Scientist: The target is a response regulator from Flavobacterium, possibly just one domain of it.

Target sequence: MEVHPYILQRFMLYKSILLIDDDLDDAEILFEAVKSLEEKVICRIVTSPVIAMEELKNGQNLPELIFLDLNMPVISGPEFLQQLKNDAALEQIPVIVYSSHTIEIMQKLTQQFDKVRCISKPNDYKELVCVLQDIL

Starting binder sequence: DRRAARRIYKEGLAIALEFFFRFRQQLRRAERANGGHLTRRDQRRKRRRRRAFLRVKRALRRWLRRFQ

Predicted starting complex, target first:
């Protein structure tokens, strides 16, 4: 069976994605899953929430989507979200919270913020790709 | 041919990522059982497995390049 390119071509909504997670292994797994859906996406990993916030507040090359881990040193995920939503230039950027917490805990920690979705880190890589296909 | 080689590359990478992800999950369980911290031994295992994954990824990319 021949498959027509535009029928099977997956169009990702975002061209620029920022991954914020202090665990580089988790970040790289997520990075590869994102790239598997669209090779041309600009996807960056930043492992320091302090550096990530500084880059975002400088206002250059803002991402269209942020993946954010909740368990980070120095600036917790909820604190990071609060700083994002307090900044007029940054509050519009959608955030996907990607964490090992249960959905219940993540929702409680983030329910006060707009444009935030929560994903619990799945148990295997195939599941991760499937989840991302549904949201990206 | 290039299309077939790219499919094999993607399949191989996905297999490597499944193993790397599974190992990361094992470490996450150990981390939770130890008050949120990895032992020094588990930290060394984590770094070793990351290096092994990167070597596999590099080998797959080198293999794919032969068809370009």
């Amino acid at each position: 069976m021949e498959v027509h390119p535009y029928i099977l071509q997956r169009f990702m909504l975002y061209k620029s994605i920022l991954l914020i997670d202090d665990d580089l292994d988790d970040a790289e797994i997520l990075f590869e899953a994102v790239k598997s859906l669209e090779e041309k996406v600009i996807c960056r990993i930043v492992t320091s929430p302090v550096i990530a916030m500084e880059e975002l507040k400088n206002g250059q090359n803002l991402p269209e989507l942020i993946f954010l881990d909740l368990n980070m040193p120095v600036i917790s995920g909820p604190e990071f979200l609060q700083q994002l939503k307090n900044d007029a230039a940054l509050e519009q950027i959608p955030v996907i919270v990607y964490s090992s917490h249960t959905i219940e805990i993540m929702q409680k920690l983030t329910q006060q913020f707009d444009k935030v979705r929560c994903i619990s880190k799945p148990n295997d890589y195939k599941e991760l790709v499937c989840v991302l296909q549904d949201i990206l | 041919d290039r299309r077939a080689a790219r499919r094999i590359y993607k399949e191989g990478l996905a297999i490597a990522l499944e193993f790397f992800f599974r190992f990361r999950q094992q470490l996450r369980r150990a981390e939770r059982a130890n008050g949120g911290h990895l032992t020094r031994r588990d930290q060394r295992r984590k770094r070793r497995r990351r290096r092994a994954f990167l070597r596999v990824k590099r080998a797959l990319r080198r293999w794919l390049r032969r068809f370009q």

Every structure and binding outcome discussed here is computed, not measured.

The first variant changes the binder's second helix: K to E at position 46, R to N at 50 and L to Q at 54. K46 forms salt bridges with target D23 and D25, R50 with D25 and E28, and L54 grazes E28. Is this tolerated without loss of affinity?

Colleague: No, predicted affinity falls sharply, and no reliable bound structure emerges. Removing positive charge and adding negative charge probably suits this acidic patch poorly.

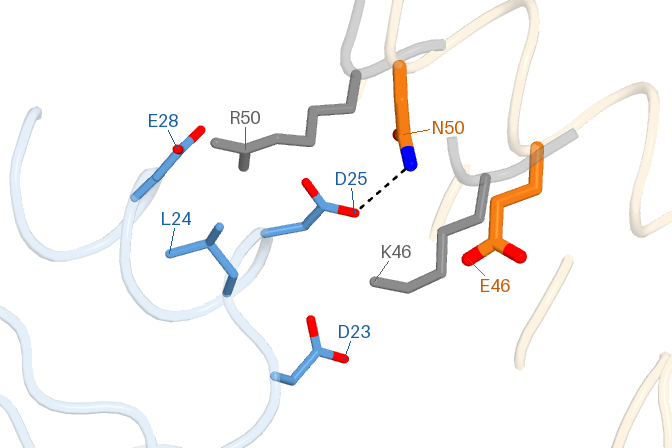
Changes at binder positions 46 and 50 near target D23, D25 and E28, with old side chains gray, new ones orange and target residues blue. Dashes in these pictures mark polar contacts in a single prediction; the text goes by what most predictions agree on, which may be fewer bonds.

Scientist: Give me a call on A to F at 14 and F to W at 21, in the first helix, plus R to V at 50. A14 touches target Y125; F21 lies against I29 and P122 through Y125. Keep, cut, or indifferent?

Colleague: Cut; predicted binding is much worse, with no dependable placement. Crowding or lost salt bridges could be responsible.

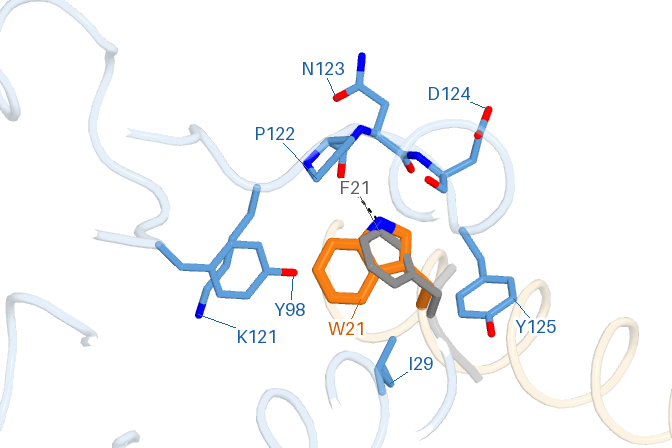
F to W at 21, near target I29 and P122 through Y125.

Scientist: Assess F to R at 20, in the first helix, with R to H at 50. F20 rests on target D25 and I29.

Colleague: Likely to lose much affinity. R20 pairs with target D25 and E28, while H50 hydrogen-bonds to E28. Losing R50's bridges may outweigh those gains.

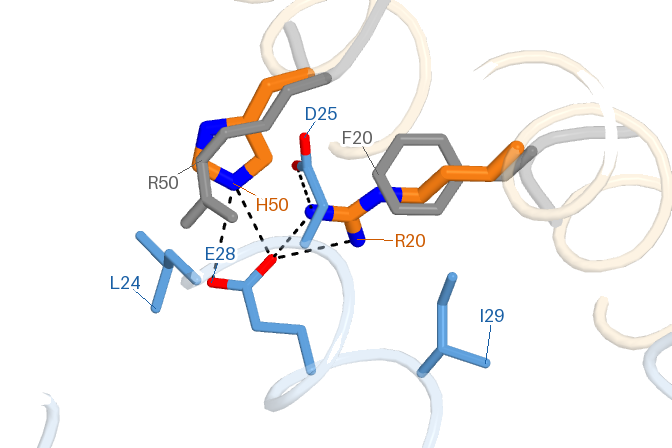
Changes at 20 and 50, near target D25, E28 and I29.

Scientist: What happens with E to V at 18, F to L at 20 and R to D at 28? In the first helix, E18 hydrogen-bonds to the target's Y125 and K126 backbone, and R28 pairs with D26.

Colleague: Predicted binding deteriorates greatly. L20 retains the packing, but V18 cannot make those side-chain hydrogen bonds and D28 has no steady partner. Those losses are the likelier cause.

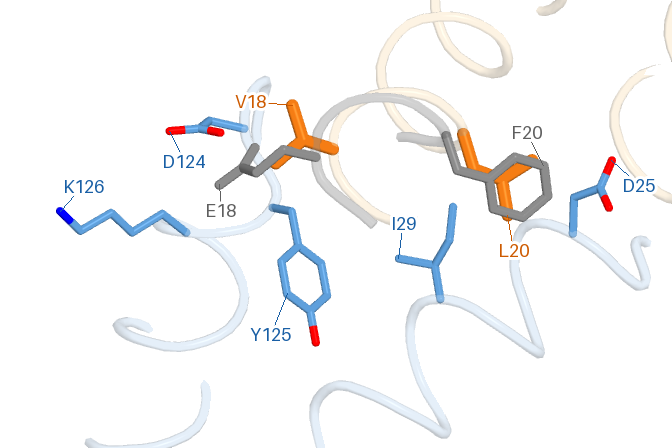
Changes at 18 and 20, near target D25, I29, Y125 and K126.

Scientist: Is L to I at 17 tolerated alongside F to L at 20? L17, in the first helix, contacts target I29, E32 and Y125.

Colleague: Yes, with predicted affinity about unchanged. I17 still touches target E32 and Y125, and L20 covers I29, apparently enough greasy contact. Without a gain, the starting binder remains the best design so far.

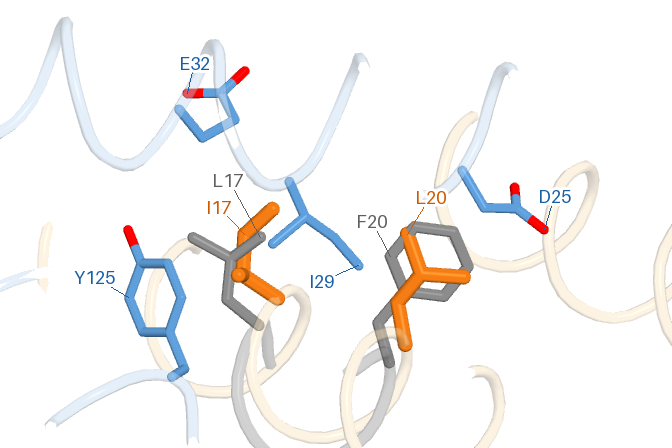
Changes at 17 and 20, near target I29, E32 and Y125.

Scientist: Your call on L to H at 17, F to Y at 21 and R to M at 28, the partner of target D26?

Colleague: Cut; modelled binding is far worse, and the placement is uncertain. A polar ring at 17 or the lost charge might explain it, but nothing is isolated.

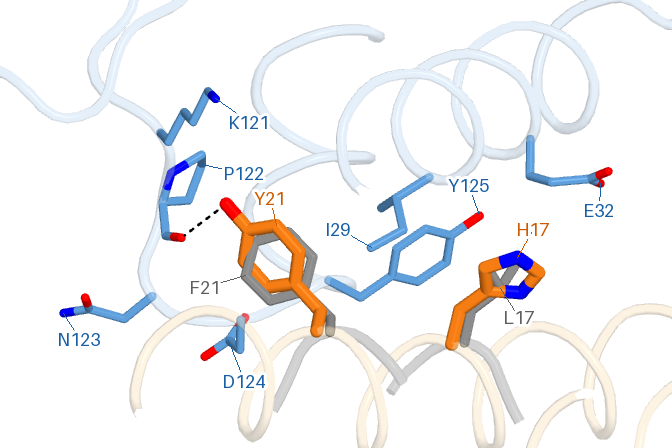
Changes at 17 and 21, near target I29, E32, P122 and Y125.

Scientist: Assess A to K at 14, F to K at 20 and K to R at 46, which span target Y125, I29 and D25.

Colleague: Likely to lose affinity. K20 bridges to target D25 and E28, and R46 keeps its bridges, but K14 hardly reaches Y125 and binder Q25 loses its hydrogen bond to target P122. Extra positive charge seems insufficient.

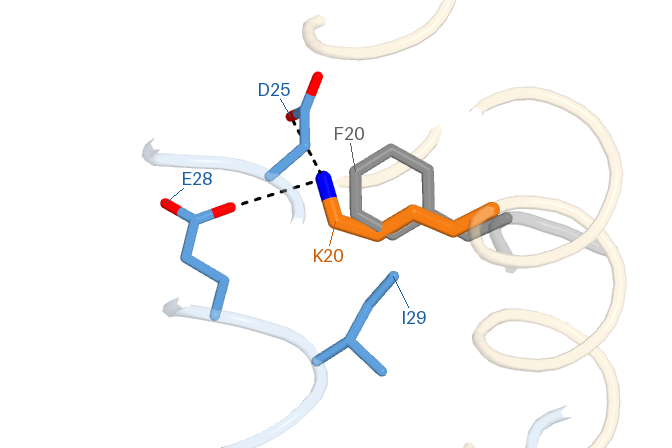
F to K at 20, near target D25, E28 and I29.

Scientist: What happens with L to F at 17, beside target Y125, and K to N at 46, beside D23 and D25?

Colleague: Binding probably deteriorates badly; no trustworthy complex is predicted. The ring may crowd the site, and asparagine cannot form salt bridges.

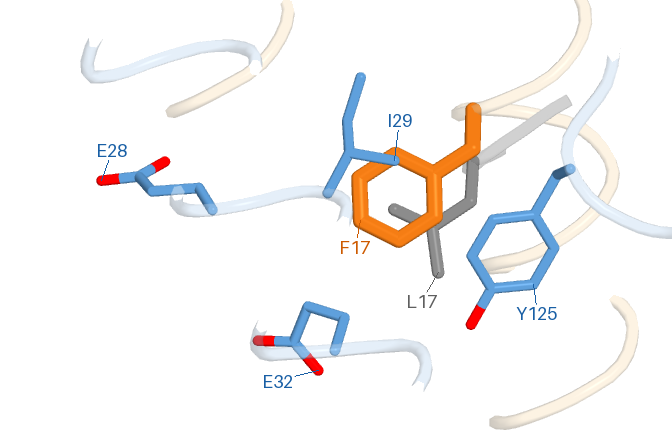
L to F at 17, near target I29, E32 and Y125.

Scientist: Is L to F at 17 tolerated with E to V at 18 and R to M at 28? The latter positions contact the target's Y125 backbone and D26.

Colleague: No, the predicted loss is large, again without a reliable structure. Added bulk and missing polar anchors are both plausible causes.

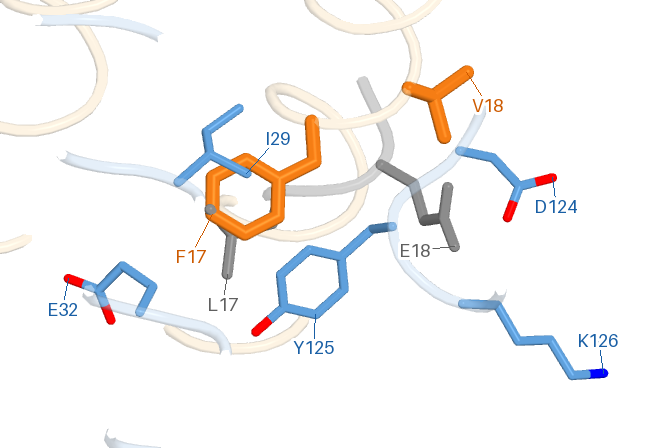
Changes at 17 and 18, near target I29, Y125 and K126.

Scientist: Keep or cut R to N at 6 with F to M at 21? R6, early in the first helix, pairs with target E39.

Colleague: Cut; predicted binding worsens. N6 has no stable contact, and M21 keeps target I29, D124 and Y125 but loses P122 and N123. A ring may cover that loop better.

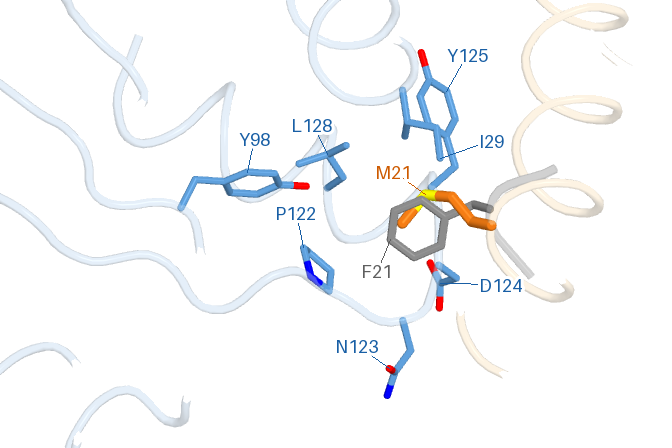
F to M at 21, near target I29 and P122 through Y125.

Scientist: Assess R to A at 6, the partner of target E39, with L to V at 17, against I29, E32 and Y125.

Colleague: Likely to lose considerable affinity. V17 keeps the same neighbors, but the bridge to target E39 disappears, as does the hydrogen bond to P122. Lost charge and looser packing may both contribute.

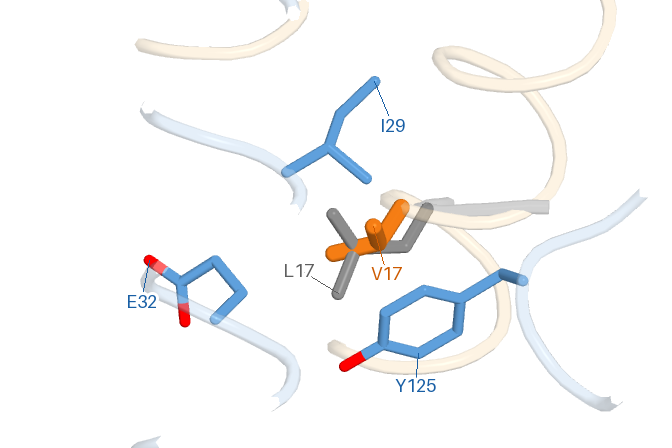
L to V at 17, near target I29, E32 and Y125.

Scientist: What happens with L to Y at 13 and K to N at 46? L13, in the first helix, only brushes target E32.

Colleague: Predicted binding deteriorates steeply. Y13 hydrogen-bonds to target E32 and N46 to D25, probably poor compensation for lysine's salt bridges.

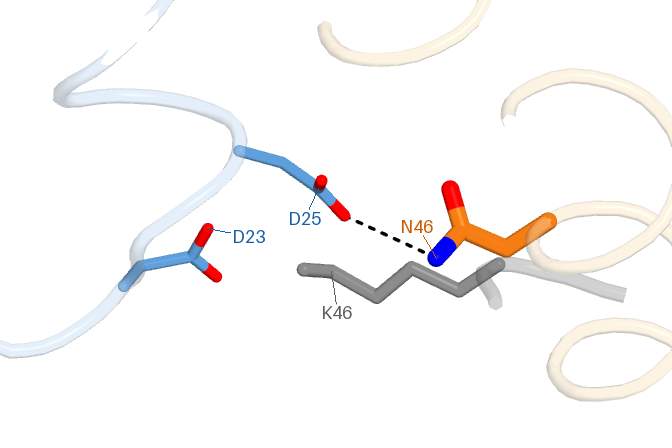
K to N at 46, near target D23 and D25.

Scientist: Is R to Y at 6 tolerated with K to E at 46? Both original residues pair with target acids.

Colleague: No, computed affinity drops greatly. Y6 hydrogen-bonds to target E39, but E46 sits near D25, where like charges presumably repel.

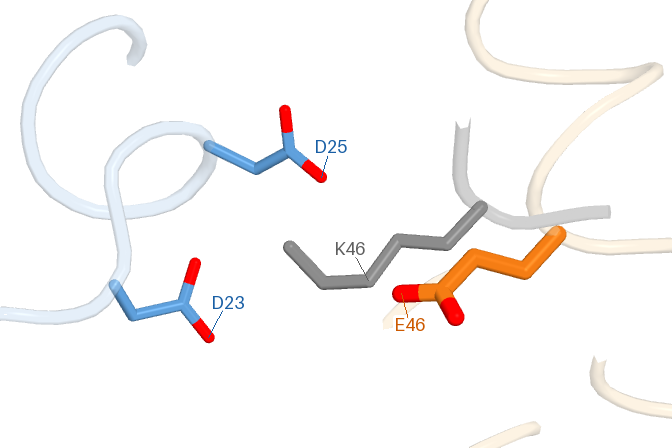
K to E at 46, near target D23 and D25.

Scientist: Your call on K to M at 10 and E to Q at 18? K10, in the first helix, skims target E39; E18 holds the backbone but lies near acidic D124.

Colleague: Cut; predicted binding is much worse. M10 touches target S36, and Q18 keeps the backbone bonds without the repulsion. The bond to P122 is lost, but the contacts don't readily explain so large a drop.

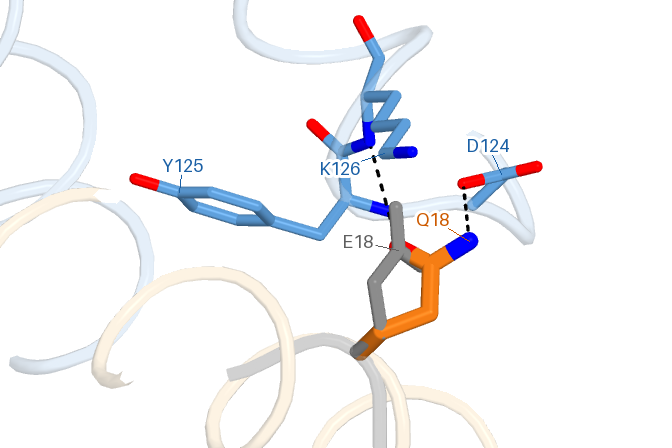
E to Q at 18, near target D124, Y125 and K126.

Scientist: Assess L to I at 13 with L to Y at 17, both originally near target E32.

Colleague: Likely to lose affinity heavily, with no credible bound arrangement. Every ring tried at 17 accompanies this result, suggesting limited room, though each comes with other changes.

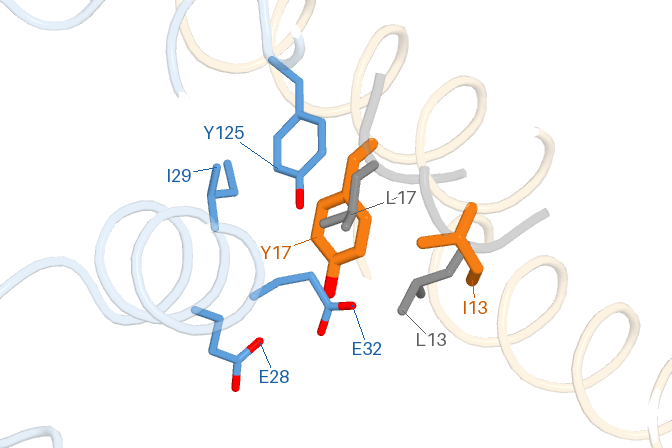
Changes at 13 and 17, near target I29, E32 and Y125.

Scientist: What happens with R to Q at 22 and Q to K at 25, in the first helix? R22 has no steady partner; Q25 hydrogen-bonds to the target's P122 backbone and touches N123.

Colleague: Binding probably improves. Both Q22 and K25 hydrogen-bond to the target's N123 backbone, which may secure the loop better. The pair carries forward as the best design so far.

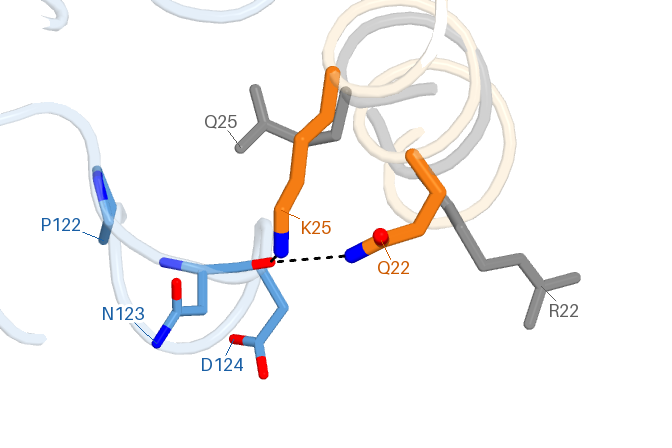
Changes at 22 and 25, near target P122, N123 and D124.

Scientist: On that design, are G to L at 12, F to R at 20 and F to Y at 21 tolerated? G12, in the first helix, lacks steady target contact; both phenylalanines touch target I29.

Colleague: Yes, and predicted affinity even improves, making this the best design so far. R20 bridges to target D25 and E28 while still touching I29. Y21 retains the ring's packing and adds a hydrogen bond to the P122 backbone. L12 makes no steady contact but may stabilize the helix. The credit cannot be divided. R20 and Y21 each appear in earlier losing variants, so the surrounding changes seem to matter.

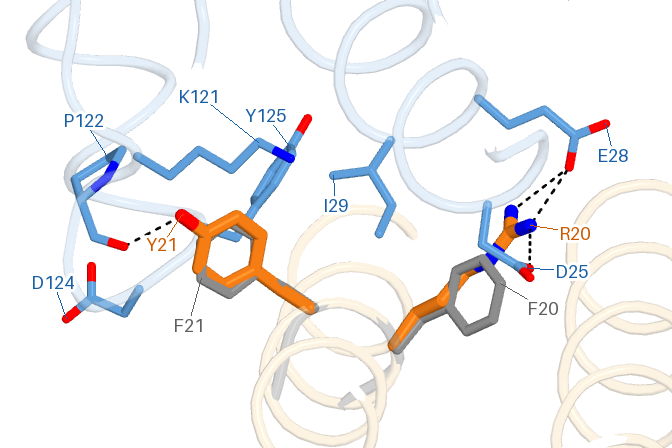
Changes at 20 and 21, near target D25, E28, I29 and P122.

Scientist: Keep or cut L to V at 17, Q to H at 22 and R to K at 28? These currently contact target E32 and Y125, N123, and D26, respectively.

Colleague: Cut; predicted binding worsens. V17 also touches target I29, but H22 loses the N123 bond and K28 switches from D26 to D23. Those polar changes may be the cost.

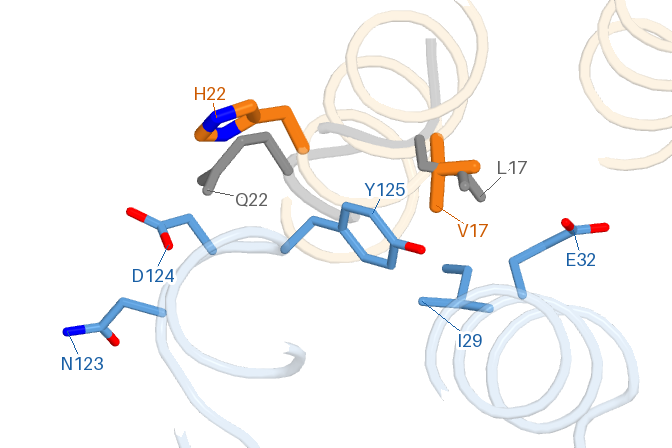
Changes at 17 and 22, near target I29, E32, N123 and Y125.

Scientist: Which design is best overall?

Colleague: The one carrying L12, R20, Y21, Q22 and K25. It is predicted to bind far better than the start, with a confidently modelled interface.

Final binder sequence: DRRAARRIYKELLAIALEFRYQFRKQLRRAERANGGHLTRRDQRRKRRRRRAFLRVKRALRRWLRRFQ

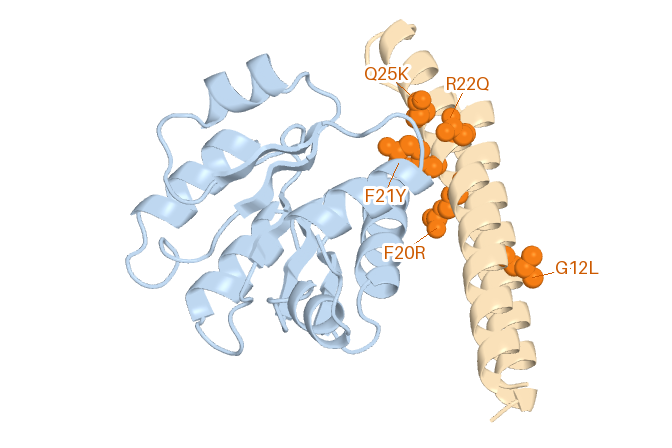
The final complex, with the target pale blue, the binder pale orange and changed side chains as orange spheres.

Scientist: What does this target want from a binder?

Colleague: The predictions favor positive side chains facing its acids: binder R20, R24, R28, K46 and R50 around target D23, D25, D26 and E28, with K57 at E32 and R6 at E39. They favor a medium aliphatic residue at 17 against target Y125, and phenylalanine or tyrosine at 21 across I29 and the P122 to D124 loop. Binder E18, Y21, Q22 and K25 supply hydrogen bonds to the target backbone from P122 to K126.

They disfavor rings at 17, acids at 28 or 46, and giving up salt bridges at 6, 46 or 50. Since every variant combines changes, each single-position preference remains an inference.